Engineer: An arginine on a helix of our target, the outer membrane protein assembly factor BamE from Burkholderiales, sits surrounded by side chains of a 66-residue minibinder.

The target is: MKGFPGWMFAGVALLLSGCAAMRVYSAPPQPGESETQVIERLGEPTHRYGEGNNHLLEYMTGPWGQATFMARIGSDGRLVSYEQVLDTAHFAKIVPDKFTKDDVLRTIGAPSDTSYFPRMQREVWSYPYREANTWDSVMHVYFDDGGIVRSLQNGPDRRRTPGLGMPGSGL

The starting binder is: MKKFYYFYQLNPNGEWIPIPFDDGELLELDLDKSDKPQEVEVDGFRFLASKYEYKDYIEVFFEEID

Backbone model:
Amino acid sequence: MKGFPGWMFAGVALLLSGCAAMRVYSAPPQPGESETQVIERLGEPTHRYGEGNNHLLEYMTGPWGQATFMARIGSDGRLVSYEQVLDTAHFAKIVPDKFTKDDVLRTIGAPSDTSYFPRMQREVWSYPYREANTWDSVMHVYFDDGGIVRSLQNGPDRRRTPGLGMPGSGL
Amino acid sequence: MKKFYYFYQLNPNGEWIPIPFDDGELLELDLDKSDKPQEVEVDGFRFLASKYEYKDYIEVFFEEID
């Protein structure tokens, strides 16, 4: 208790009921919890994916959030793992020339933004993240027209980097 | 020594997305040193292009036009 009697208890209840993004950080579910317990703790997932006999519950932390949490539910309906997937280790799992869009979704979740560039015939999925707990970055994943990853490119998060939001503002 | 180039294209949501550009396409972009936008054509696509030169690198920003 933070030493604030009435409003503090009401504020805690409102936070738990009103903001799924805060719950993904502050109330991590534990392996062995049922899927029902996970959803009661975290709220409805942003997306769901199949993965063989397992399935995934995705929790994005906003429209341009720097974190996405993936809850893996085993065939017995219980939590196997709960991971933040927007980091260098998970991006490194994406194999160019092999991964499909579905493979990328199961690995790092849905993008915060998508683009299509006709000249190069590429669809680009963009993932803001906190790189090495130091830099505000965006990972970009480039798909050909067949939905196969052809490259990845890391870059600055221009929304969060003062002075880089405009062309010509670099150093 | 040649500086490294970074190329970006504006998407419909107003975000600058890194794009690949090969050496042949770069040589055809006769952009001046001004950061004034210039109209260019690459592979039949028309762009408004802005080139910004810094100490260690160059950025080129493309906006597709009709």

Analyst: That is target R119. Every structure and outcome here comes from computational prediction, not from an assay.

Engineer: Binder E15 and E25 form salt bridges with target R159 and R119, while F61 rests against target R158 and P167. Would E15K/E25K/F61N make the complex more or less stable?

Analyst: Less stable, by prediction, with no reliable pose. Lysines facing arginines probably repel, though the three mutations can't be separated.

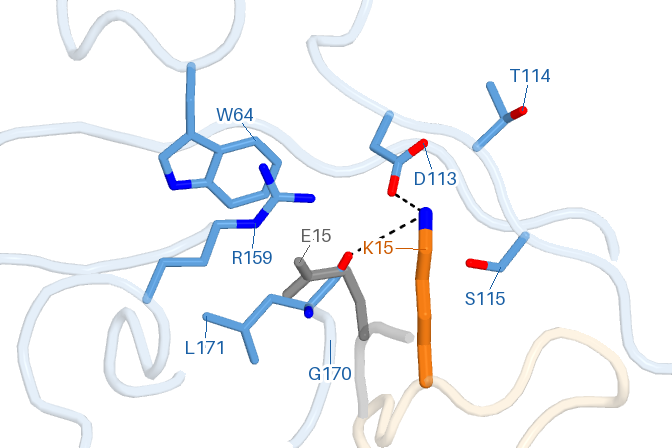
E15K near target D113 and R159, with the old side chain gray, the new one orange and target residues blue. Throughout, dashed lines are the polar contacts of just the one model drawn; the text goes by what most predictions agree on, which may be fewer bonds.

Engineer: N11, on the binder's first strand, hydrogen-bonds to target D113 and S115 and touches F117. Rate N11E as positive, negative or null for affinity.

Analyst: Strongly negative, as modelled, and the binder's placement becomes uncertain. Glutamate lacks the amide's hydrogen-bond donor and likely repels D113.

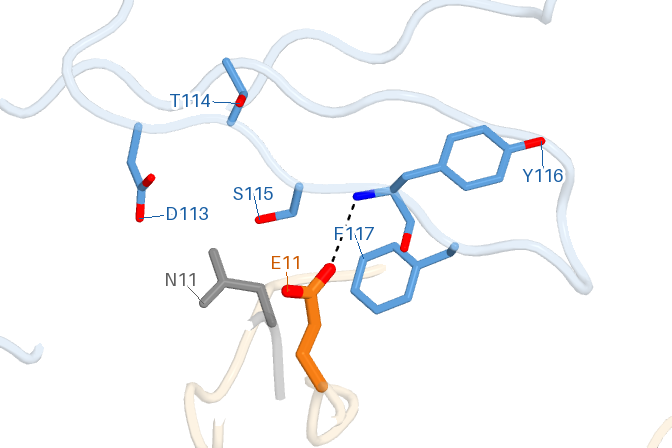
N11E beside target D113, S115 and F117.

Engineer: Binder loop residue P12 has no lasting target contact. If I drop P12K, do I miss a better binder?

Analyst: Yes, keep it; predicted binding improves, making this mutant the incumbent. The lysine finds no steady partner either, and binder Y57 stops packing against target L171, so the contacts don't explain the gain.

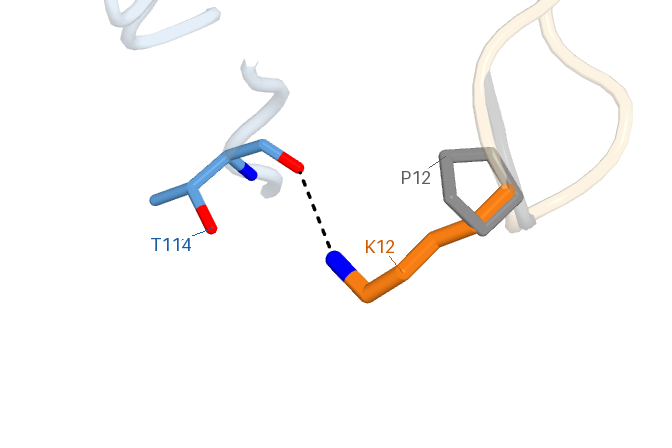
P12K near target T114.

Engineer: Y8, on the first strand, only grazes target R158. Is the complex more or less stable with Y8F?

Analyst: Less stable than the incumbent, in the prediction. Phenylalanine still grazes R158, while binder Y54 loses target L171. Why the hydroxyl matters is unclear.

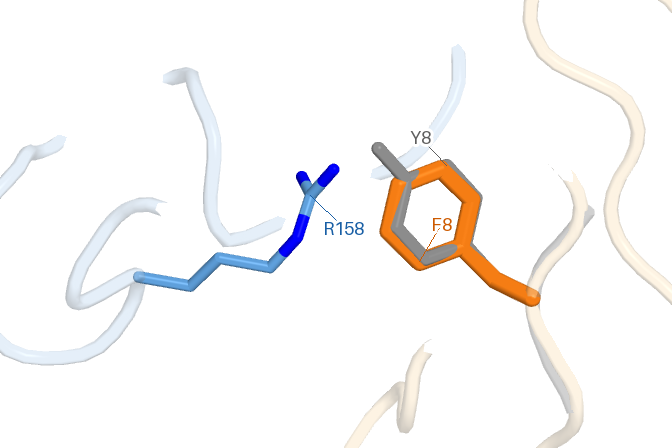
Y8F beside target R158.

Engineer: Rate Y8L/D43Y/Y54E. Besides changing Y8, it replaces two loop residues: D43, salt-bridged to target R119, and Y54, which lies against target G168, G170 and L171 and hydrogen-bonds to G170's backbone.

Analyst: Strongly negative for predicted affinity. No dependable pose emerges. Losing an acid beside R119 may contribute, but that mutation isn't isolated.

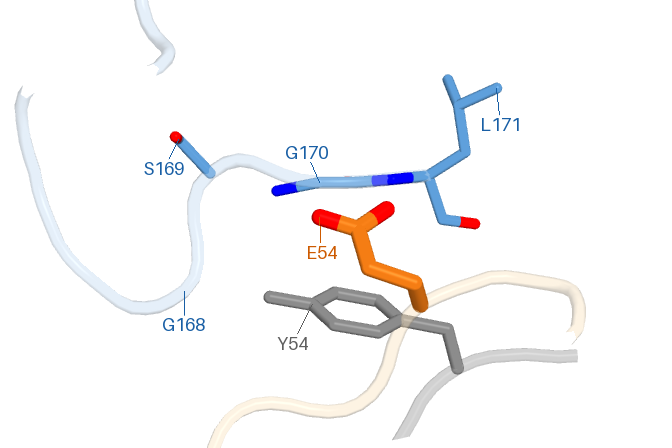
Y54E, overlaid on the earlier pose, near target G168, G170 and L171.

Engineer: Binder P18 meets target H140 and Q153, with a backbone hydrogen bond to Y142. In the following loop, I19 touches target F117 and M120, and P20 touches M120. Would skipping P18S/I19W/P20Y cost me a better binder?

Analyst: No, drop it; computed binding falls sharply, with no trustworthy placement. Replacing two prolines while adding bulk may disturb this segment's shape.

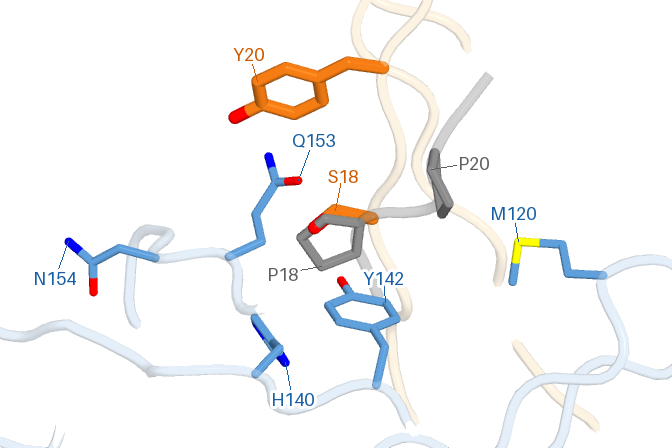
P20Y and P18S, overlaid on the earlier pose, near target M120, H140 and Y142.

Engineer: Q9, on the first strand, leans on target F117. What does Q9I do to the complex's stability?

Analyst: It is predicted to fall greatly, and the pose is unresolved. Perhaps a shorter, branched side chain fits that ring poorly despite being more hydrophobic.

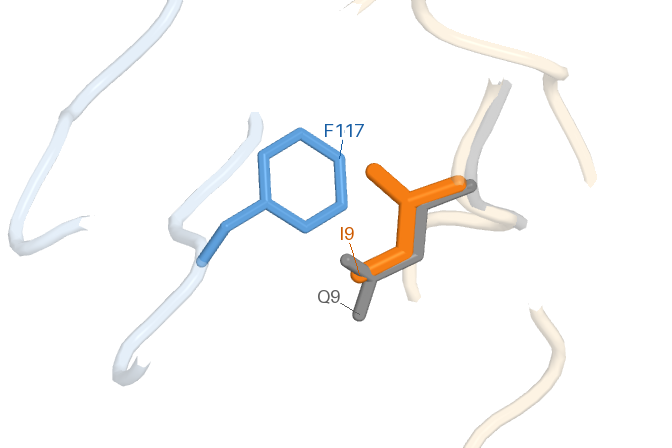
Q9I, overlaid on the earlier pose, beside target F117.

Engineer: How does Y54I rate for affinity, given the tyrosine's contacts with target G168, G170 and L171?

Analyst: Null, most likely, by the prediction, so the incumbent stays. Isoleucine makes no persistent contact, suggesting that this hold on the target's tail adds little.

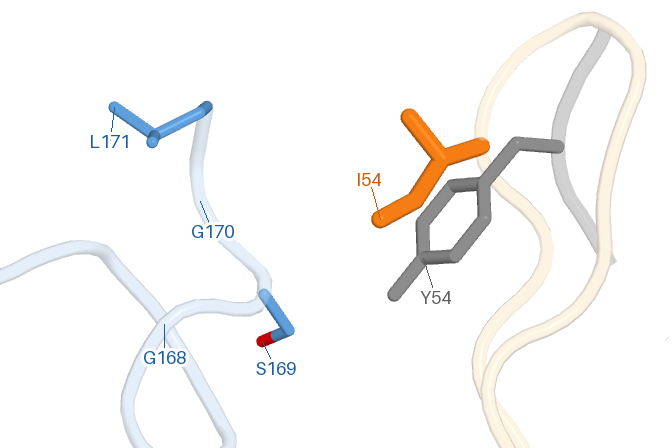
Y54I near target G168, G170 and L171.

Engineer: Q9A/P18R/E64I changes the partner of target F117, the proline against target H140 and Q153, and a fifth-strand glutamate that brushes target P118. Do I miss an improvement by omitting it?

Analyst: No, expected binding is far weaker. Without a credible pose, I can only suspect that alanine gives up packing or that arginine crowds the proline's site.

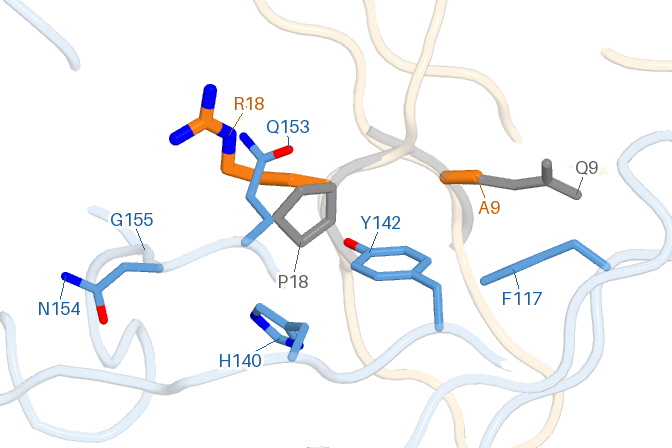
P18R and Q9A, overlaid on the earlier pose, near target F117, H140 and Q153.

Engineer: On the second strand, E15 pairs with target R159. On the fourth, S50 has no regular partner and Y52 touches target P167 and G168. More or less stable with E15L/S50E/Y52K?

Analyst: More stable, as modelled, and this becomes the incumbent. L15 packs against target W64 and D113, while E50 and K52 make no steady contact. Binder N13 gains packing on D113, N11 loses target F117, and Y54 loses its G168 contact and G170 hydrogen bond. Leucine against tryptophan may outweigh the salt bridge, but the credit belongs to the set.

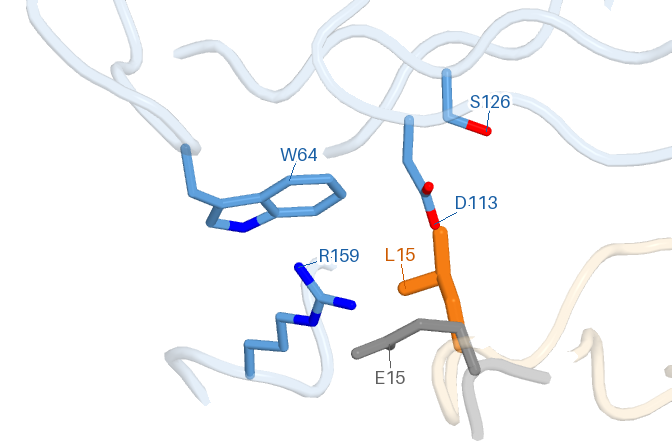
E15L among target W64, D113 and R159.

Engineer: Rate N11E/L27S/R46K. N11 still bonds to target D113 and S115; L27 in the binder's helix and R46 on its fourth strand have no steady target contacts.

Analyst: Strongly negative for computed affinity. E11 merely touches S115, both hydrogen bonds vanish, and L15 loses target W64. S27 and K46 gain no partners. Given its earlier result alone, N11E is the likely cause.

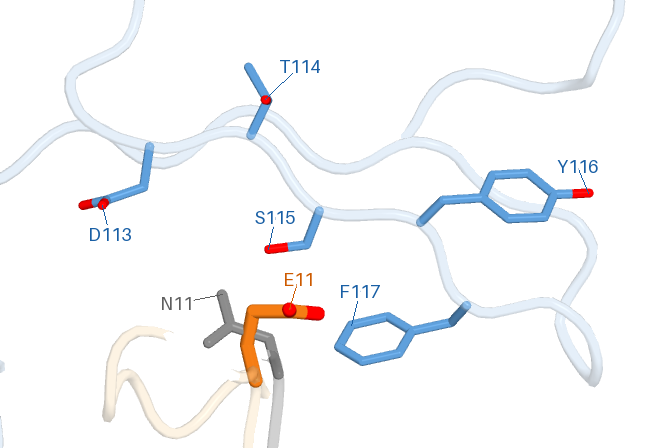
N11E near target D113, T114 and S115.

Engineer: Y8 skims target R158, F61 lies against it, and L15 touches target W64 and D113. Would leaving out Y8F/L15K/F61E forfeit a better binder?

Analyst: No, predicted binding declines steeply, with no convincing pose. Two hydrophobic contact residues become charged, which may compound the cost of Y8F.

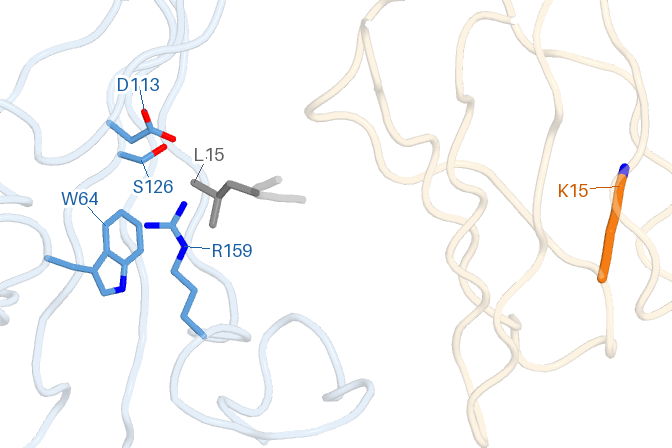
L15K, overlaid on the earlier pose, near target W64, D113 and R159.

Engineer: Loop residue P20 rests on target M120. Would P20F leave the complex more or less stable?

Analyst: More stable, by prediction, so it joins the incumbent. F20 keeps M120, reaches target Y142 and makes a backbone hydrogen bond to R119. The larger ring plausibly covers more nonpolar surface. Tyrosine here came with mutations at 18 and 19, which may explain that mutant's different fate.

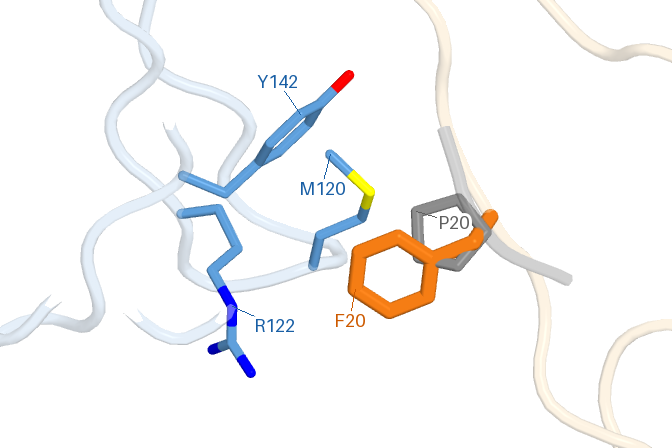
P20F beside target M120 and Y142.

Engineer: Rate Y6Q/L15Y/E25W. First-strand Y6 has no steady partner, L15 meets target W64 and D113, and helical E25 pairs with target R119.

Analyst: Strongly negative for modelled affinity. Q6 hydrogen-bonds to target Q153, and Y15 touches D113 and bonds to target R159, but leaves W64. W25 holds nothing steadily. The new bonds apparently can't repay the lost salt bridge and tryptophan contact.

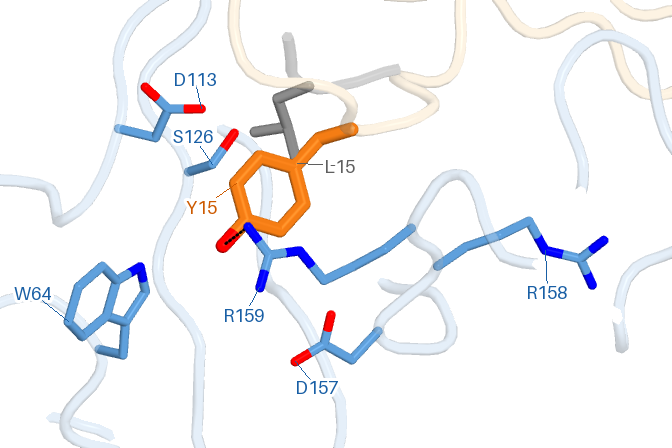
L15Y among target W64, D113 and R159.

Engineer: Loop residue I19 sits against target M120. If I drop I19D, am I missing a better binder?

Analyst: No, it is predicted to bind far worse. Aspartate keeps M120 and forms a salt bridge with target R119, as does binder D43. Binder N11 and I17 gain target F117 and Y142 respectively, while L15 loses D113. Stripping water from a charge beside methionine may cost more than those additions return.

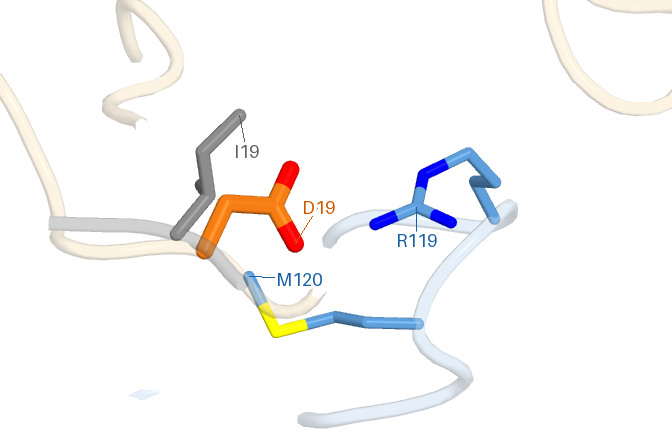
I19D beside target R119 and M120.

Engineer: And N11F, replacing the asparagine bonded to target D113 and S115: more or less stable?

Analyst: Much less stable, as computed, with no settled pose. The ring can't make those hydrogen bonds and may be too bulky.

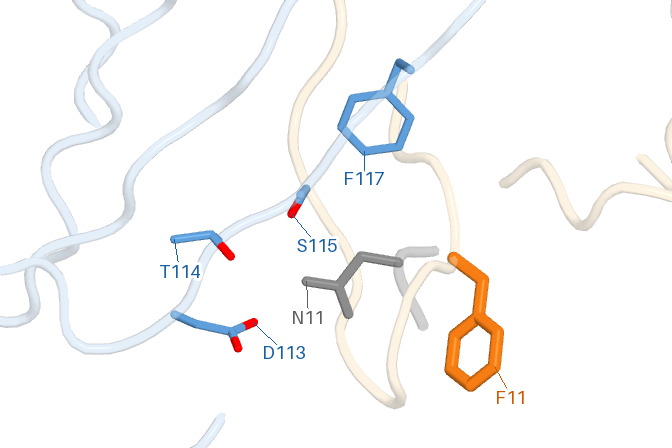
N11F, overlaid on the earlier pose, near target D113 and S115.

Engineer: Which design comes out best?

Analyst: The one carrying P12K/E15L/P20F/S50E/Y52K, predicted to bind far better than the start, with a confidently modelled interface: MKKFYYFYQLNKNGLWIPIFFDDGELLELDLDKSDKPQEVEVDGFRFLAEKKEYKDYIEVFFEEID

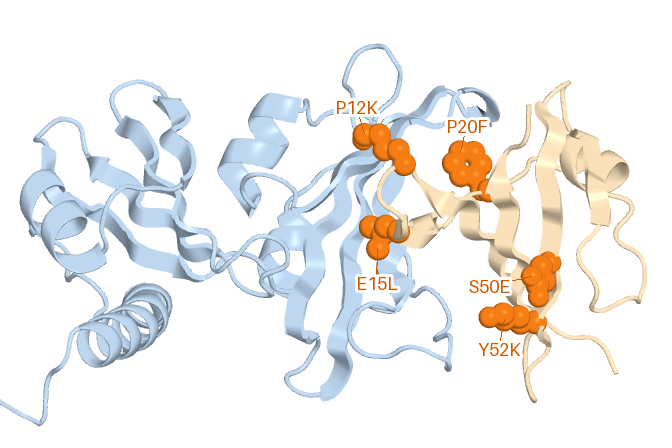
The final complex, with the target pale blue, the binder pale orange and side chains that differ from the start as orange spheres.

Engineer: So what does this target want from a binder?

Analyst: Along the target's strands, the predictions favor asparagine at binder position 11 for D113 and S115, and glutamine at 9 against F117. In the final model, binder N13 also bonds to D113, K12 bonds to target T114's backbone, and I17 and P18 pack onto the sheet.

They favor hydrophobic side chains at 19 and 20 against target M120, with F20 reaching Y142, and, less certainly, leucine at 15 against target W64. Both major target arginines get nonpolar packing plus an acid: binder F21, V42, F45, F47 and E25 for R119, and W16, F61 and E59 for R158.

They argue against an acid or bulky ring at 11, isoleucine at 9, aspartate at 19 and removing Y8's hydroxyl. Contacts with the target's tail appear dispensable.